Engineer: The target is the PTS sugar transporter subunit IIA from a Hydrogenedentes bacterium, possibly just one domain of it: MHRFGLPIDKAAVRIFPSGISKHEALDQLTDAIHSVGVITNMESFAHAVRERETVMSTGIGCGVAIPHVRIDGVTRPTVGVGISHEGIEFNTLDNKPVYIVVLFAMPTGSQKEYLGLLAQVMTAMKETGFREELGACQTPEEVARLLNDPALV

The starting design is a 69-residue minibinder: MSKVKKFLKKFIKKSKNLDPEELKAIKAILDFISNANGNLSEKKIVKIIIHQLDDMDDDVKEILKKIAQ

A model of the two together, with the target as the first chain:
């Protein structure tokens, strides 16, 4: 059973460079999800991600941000994961940097699926040591291995 | 007990007949943010939930808003 409720494609994972901004980090994750082959209109997807984050920051504290979109141009539920070792300014609930960004890319009509994934992600992020282990990953392969390993569940 | 945890208890008491997936997601979010900032105002908590769940049932929204009055 996958930690986030679905398999994470390593192509949808980024290890962010030092000094990346919030806007750049979101753009890198939209590019990552596009490279998985699940996005039919990149411009509308990127716009939707930026617009939802502009309405209210998804930096919910403890180093985690959870941006999401649910739009027609996403062909199947897909989750992108970004890791920042230095931390990203995200205007968060606890005024601390974000080290882990989880971008939910969801098809229109998938509200129940989204709620299930969101609950699993938030539960995993609460487990002792999990955020530290995930945030310490150095490669997309390490992230995918951690999130897809059923022995860690 | 933090304000976020108190909000969660009020919500659970009022949510007997709500959609199970919405309830599960709201509980998971509130459990998480209670560790990040347990003293968020009730109005801020409702804004976060509405934003994050996106397309929530109207009766769930009404319960959340009533608790935050």
């Amino acid at each position: 059973m996958h930690r986030f409720g679905l398999p994470i494609d390593k192509a949808a994972v980024r290890i962010f460079p030092s000094g990346i901004s919030k806007h750049e980090a979101l753009d890198q994750l939209t590019d990552a999800i596009h490279s998985v082959g699940v996005i039919t209109n990149m411009e509308s997807f990127a716009h939707a991600v930026r617009e939802r984050e502009t309405v209210m920051s998804t930096g919910i504290g403890c180093g985690v941000a959870i941006p999401h979109v649910r739009i027609d141009g996403v062909t199947r539920p897909t989750v992108g994961v970004g890791i920042s070792h230095e931390g990203i300014e995200f205007n968060t609930l606890d005024n601390k940097p974000v080290y882990i960004v989880v971008l939910f890319a969801m098809p229109t009509g998938s509200q129940k699926e989204y709620l299930g994934l969101l609950a699993q992600v938030m539960t995993a992020m609460k487990e002792t040591g999990f955020r530290e282990e995930l945030g310490a990953c150095q490669t997309p392969e390490e992230v995918a291995r951690l999130l897809n390993d059923p022995a860690l569940v | 007990m933090s304000k976020v945890k108190k909000f969660l208890k009020k919500f659970i008491k009022k949510s007997k007949n709500l959609d199970p997936e919405e309830l599960k997601a709201i509980k998971a979010i509130l459990d998480f943010i209670s560790n990040a900032n347990g003293n968020l105002s009730e109005k801020k908590i409702v804004k976060i939930i509405i934003h994050q769940l996106d397309d929530m049932d109207d009766d769930v929204k009404e319960i959340l808003k009533k608790i935050a009055q």

Where does it sit?

Analyst: Its second helix lies against target L115, L118, A119 and M122 and the I60–C62 loop. Its third helix and the following loop meet target R52, V55, M56, I66, R70 and L93. All structures and outcomes here are computed, not measured.

Engineer: Edits always name binder residues, and each candidate is compared with the parent, the best design so far. What about D19S/L40Y/D55W? D19 and D55 form salt bridges with target K112 and R70, and L40 rests on L93.

Analyst: Predicted binding is greatly reduced. Y40 hydrogen-bonds to the target's L93 backbone and W55 lies against R70 and Q111, but both salt bridges disappear. Removing two acids facing basic residues probably costs more than the rings return.

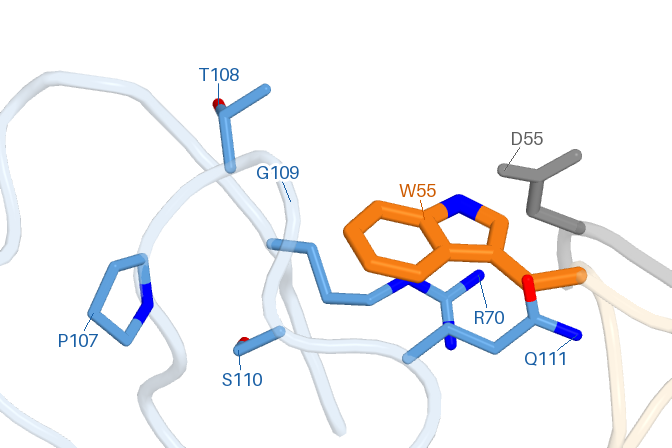
D55W beside target R70 and Q111, with the old side chain gray, the new one orange and target residues blue. Only one of the repeated predictions is pictured each time, with dashes for its possible hydrogen bonds; the text counts only contacts that most of the models share.

Engineer: And I33Y/N37I? I33 touches target L93, and N37 hydrogen-bonds to its backbone.

Analyst: The pair is predicted to be strongly deleterious. Y33 bonds to the target's I60 backbone, but I37 loses its hydrogen bond, and binder F32 loses target C62 and V64. The tyrosine may crowd that loop.

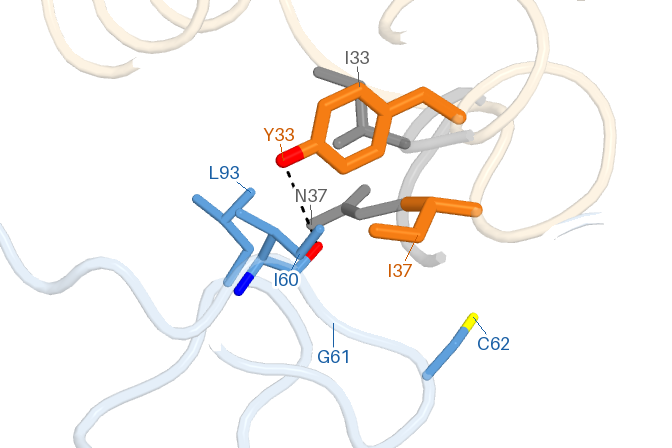
I33Y/N37I with target I60, G61, C62 and L93.

Engineer: Take D19E/F32S. D19 pairs with target K112, while F32 nestles among I60, G61, C62, V64, M122, M125, K126 and R131.

Analyst: These edits are predicted to destabilize the complex severely. E19 only grazes target K112, and S32 reaches just I60. Serine likely leaves a largely hydrophobic pocket unfilled.

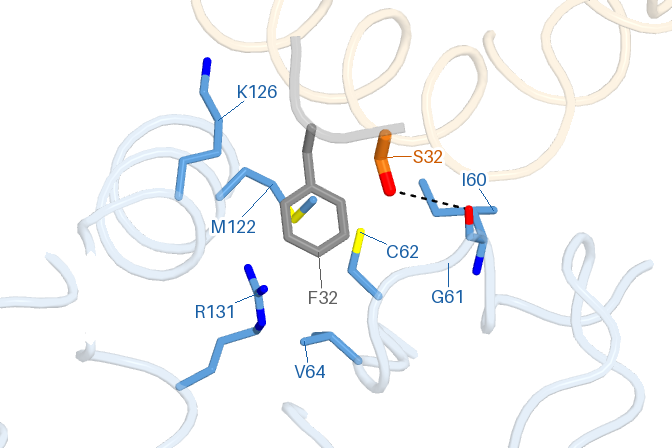
F32S with target I60, V64 and M122.

Engineer: How does F32L/N35V/H51S fare? F32 occupies that pocket, N35 brushes target C62 and K126, and H51 lies over R52, V55 and M56.

Analyst: Predicted binding is reduced. L32 keeps part of the pocket, V35 meets target C62, and S51 hydrogen-bonds to R52 but leaves V55. Both lost rings probably covered surface that smaller side chains cannot.

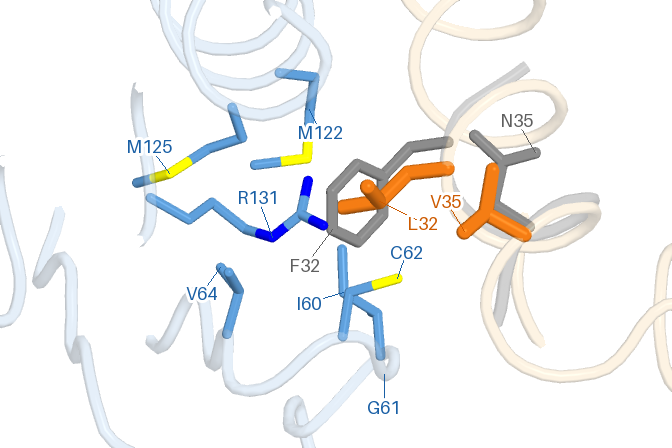
F32L/N35V with target I60, C62, M122 and M125.

Engineer: What about A25S/I48F/D54P? A25 touches target L115, I48 touches L93, and D54 forms salt bridges with R52 and R70.

Analyst: The combination is predicted to be deleterious. S25 bonds to the target's L115 backbone and F48 adds I60, but proline cannot keep the salt bridges. Binder H51 and Q52 also lose hydrogen bonds to target backbone, so the larger F48 may shift their helix.

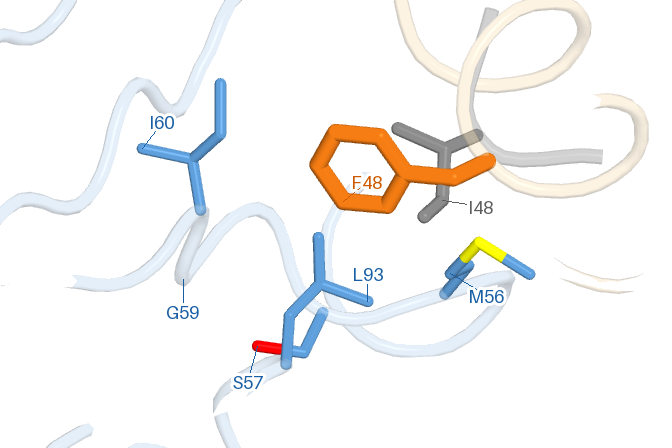
I48F with target M56, I60 and L93.

Engineer: Consider F32H/I48D/H51Q, replacing the pocket residue and the side chains on target L93 and V55.

Analyst: Predicted binding is sharply reduced, and no reliable bound arrangement emerges, so there are no contacts to read. Polar groups, especially a charged aspartate, plausibly suit these hydrophobic patches poorly.

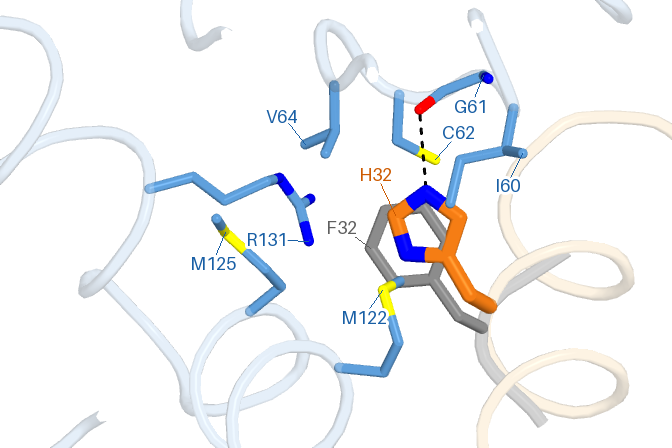
F32H with target I60, V64, M122 and M125.

Engineer: And K24E/H51W? K24 leans on target A119, and H51 covers R52, V55 and M56.

Analyst: This is predicted to destabilize the complex. E24 nearly loses target A119, while W51 keeps the histidine's partners. The contacts offer no clear explanation.

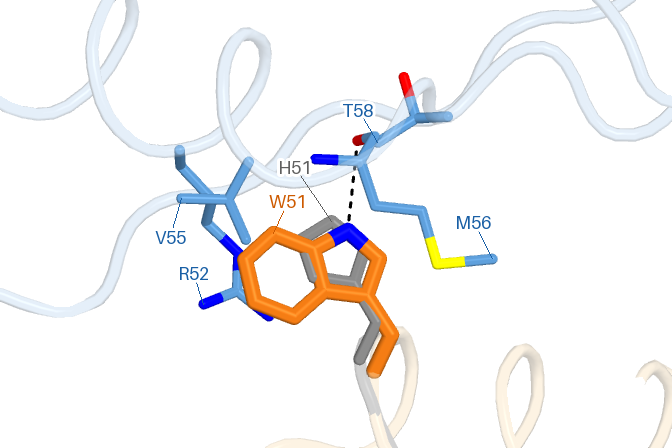
H51W with target R52, V55 and M56.

Engineer: What does A25K/I48Y do, where the old residues touch target L115 and L93?

Analyst: It is predicted to be deleterious. K25 extends to target G116 and A119, and Y48 bonds to the S57 and G59 backbone. However, binder E21, K24 and A28 lose their contacts, suggesting that the extra bulk displaces the second helix.

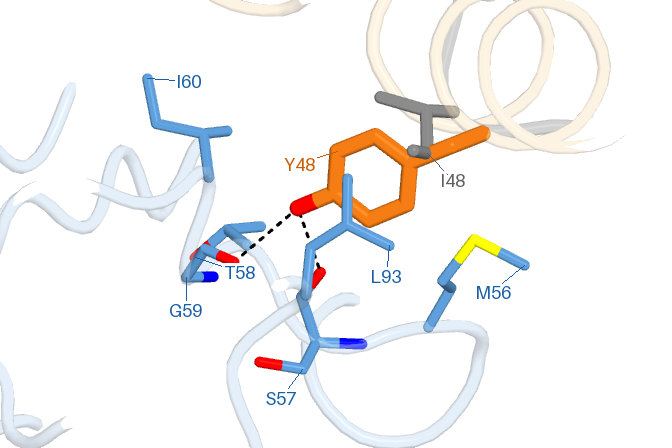
I48Y with target S57, G59, I60 and L93.

Engineer: How about E21D/I33L/D54P? E21 touches target L115, I33 touches L93, and D54 pairs with R52 and R70.

Analyst: Predicted binding is improved, and this becomes the parent. D21 stays on target L115, L33 switches to I60, and P54 rests against R52. Binder L53 gains target Y114 and L118, perhaps because proline stiffens its loop. D54P also appeared in a losing candidate, so no single edit earns the credit, but its salt bridges seem dispensable.

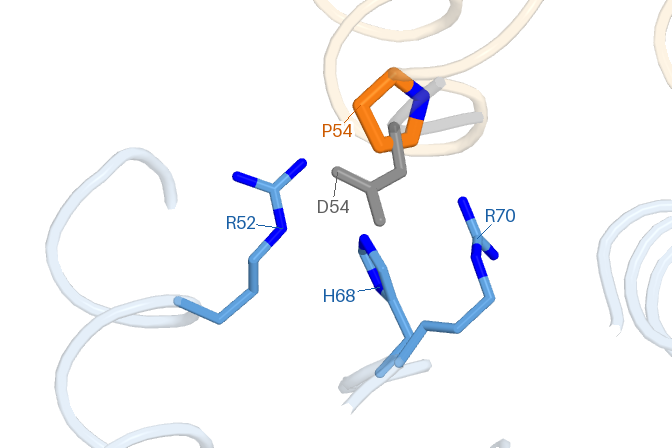
D54P with target R52, H68 and R70.

Engineer: On that parent, what about A25Q/F32Q? A25 sits on target L115, and F32 remains in its pocket.

Analyst: The edits are predicted to be highly deleterious, and the binder's placement is too uncertain to describe. A polar amide probably substitutes badly for the phenyl ring, though Q25 could also crowd the helix.

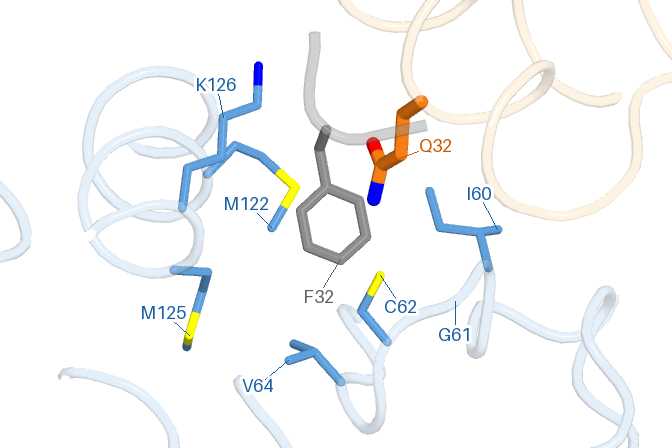
F32Q with target I60, V64, M122 and M125.

Engineer: And E22H/H51W? E22 touches target L115, while H51 now hydrogen-bonds to R52, M56 and H68 and covers V55.

Analyst: Predicted binding is reduced. H22 bonds to target Q111 and W51 adds T58, but binder I29, L33 and L53 each lose a hydrophobic contact. Tryptophan may be too large here, though it never appears as a lone edit.

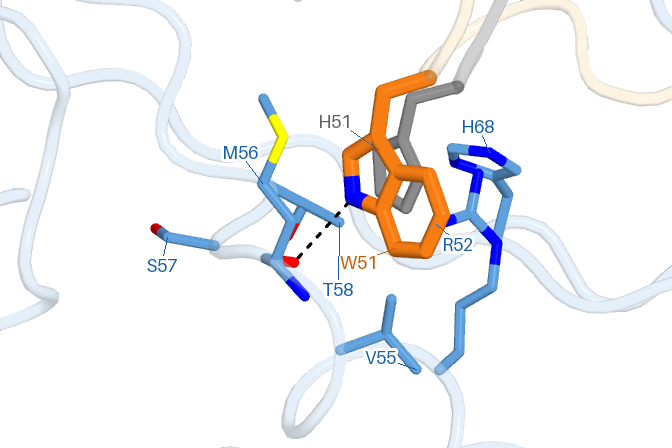
H51W with target R52, V55, T58 and H68.

Engineer: Consider H51F/Q52Y. H51 has those same partners, and Q52 touches target I66 and L118 and hydrogen-bonds to Y114.

Analyst: The pair is predicted to stabilize the complex, and both edits join the parent. F51 spreads over target R52, V55, M56, T58 and H68. Y52 contacts I60, I66, H68, L118 and M122 and bonds to the T58 backbone. Fuller filling of this mostly hydrophobic surface likely outweighs the lost side-chain hydrogen bonds, though the two contributions cannot be separated.

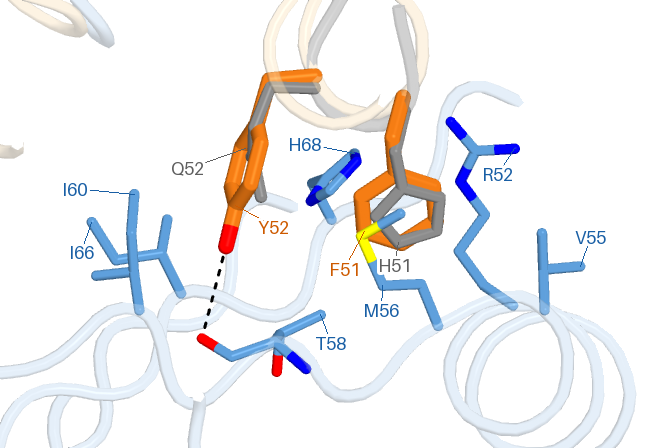
H51F/Q52Y with target V55, T58, I60, I66 and H68.

Engineer: What about K24E/N35K/I48V, whose old residues touch target A119, K126 and L93, respectively?

Analyst: It is predicted to be neutral, so the parent stays. K35 adds a hydrogen bond to target T128, while E24 and V48 keep only marginal contact. Small gains and losses may cancel.

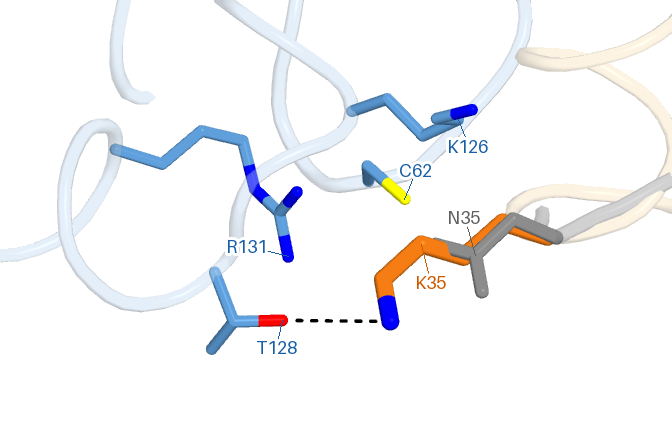
N35K with target K126 and T128.

Engineer: And S34G/N37V? S34 has no stable partner, and N37 now only skims target L93 and D94.

Analyst: Predicted binding is essentially unchanged. G34 has no partner either, and V37 settles on target L93, apparently too peripheral a contact to matter.

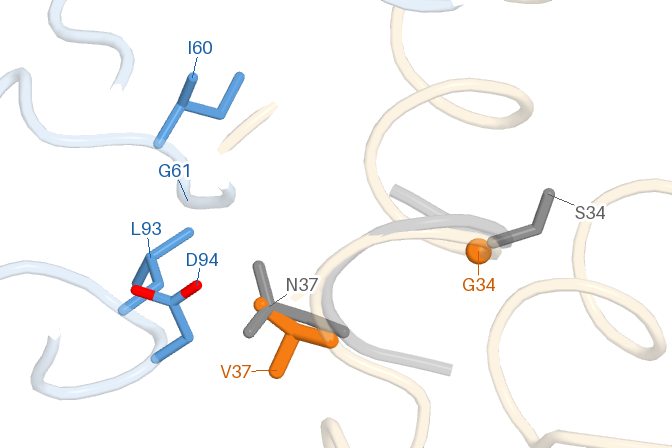
N37V/S34G with target I60, L93 and D94.

Engineer: Take N35K/I48V/M56L. N35 and I48 touch target K126 and L93, and the binder's own M56 grazes Q111.

Analyst: The set is predicted to be neutral. K35 stays on target K126, V48 draws back from L93, and L56 makes no lasting contact. These positions probably contribute little in this parent.

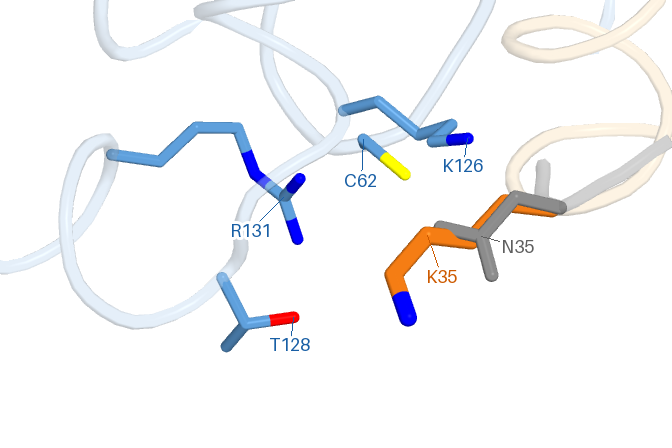
N35K with target C62, K126 and T128.

Engineer: What does L33I/K47I do? L33 rests on target I60, and K47 hardly reaches M56.

Analyst: It is predicted to destabilize the complex. I33 adds target L93 and I47 meets M56, but binder F32 loses M122 and Y52 loses L118. Restoring the β-branched isoleucine may unsettle those rings, although K47I could share the blame.

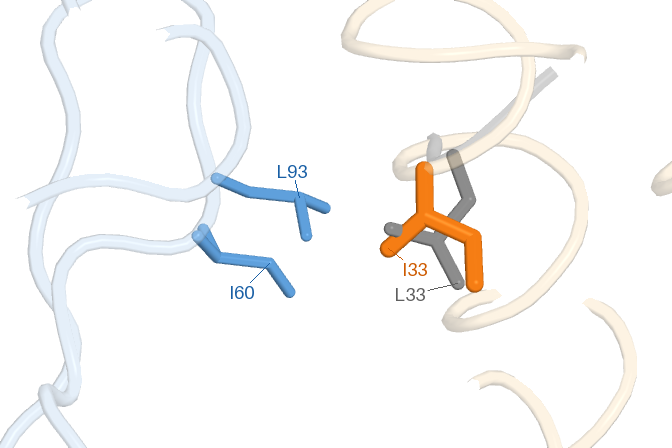
L33I with target I60 and L93.

Engineer: And I12L/K27L/S41P? None of those positions consistently touches the target.

Analyst: Predicted binding is about unchanged. The new residues also stay clear, which likely explains it, although binder D31 gains a salt bridge with target K126.

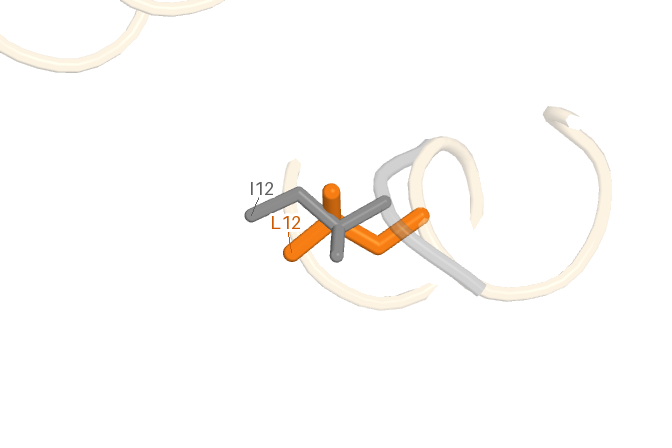
I12L, with no target residue near enough to draw.

Engineer: How about K10R/N35K/I48V? K10 is off the interface, while N35 and I48 touch target K126 and L93.

Analyst: This is predicted to be neutral. R10 finds no partner, K35 bonds to target T128, and V48 loosens on L93. With three different companions, N35K/I48V makes no clear difference, suggesting some tolerance at both positions.

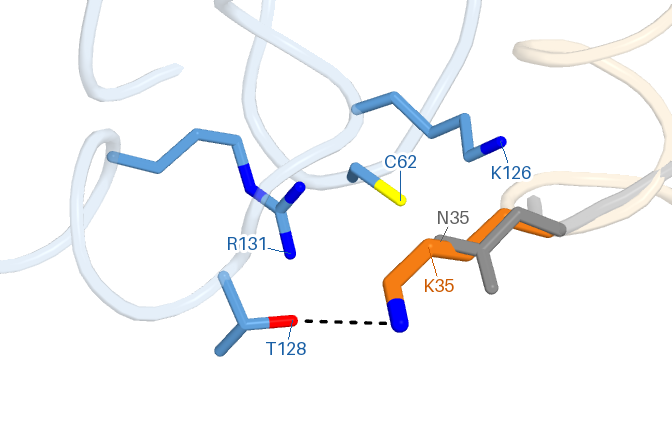
N35K with target K126, T128 and R131.

Engineer: Which design is best overall?

Analyst: The one carrying E21D/I33L/H51F/Q52Y/D54P, whose predicted binding is greatly improved over the start, with a confidently modelled interface: MSKVKKFLKKFIKKSKNLDPDELKAIKAILDFLSNANGNLSEKKIVKIIIFYLPDMDDDVKEILKKIAQ

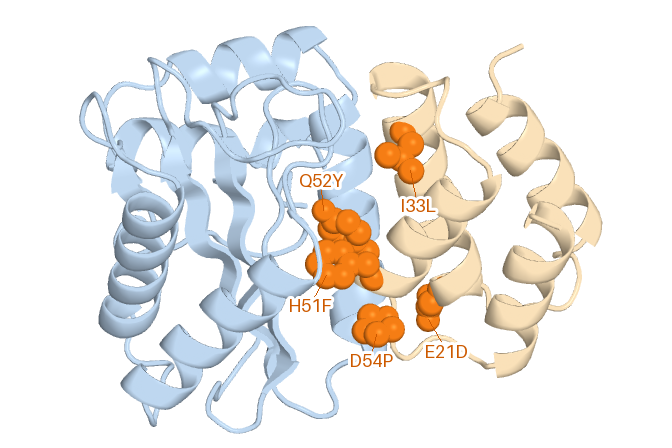
The final complex, with the target pale blue, the binder pale orange and side chains that differ from the start as orange spheres.

Engineer: So what does this target want from a binder?

Analyst: The predictions favor three aromatic side chains: F32 in the pocket lined by target I60, V64, M122 and M125, F51 over V55 and M56, and Y52 reaching I66 and L118. They favor compact hydrophobic support around them, with binder A25, A28 and I29 against the target's L115–M122 helix, L33 on I60, and isoleucine or valine at 48 near L93. At the rim, acidic binder D21 and D55 complement target K112 and R70, while position 54 can take proline.

Because edits come in groups, the cautions are inferences. The predictions argue against smaller or polar residues at binder position 32, larger ones at 25, aromatic rings at 33 or 48, tryptophan at 51, and removing the acids that face target K112 and R70 together.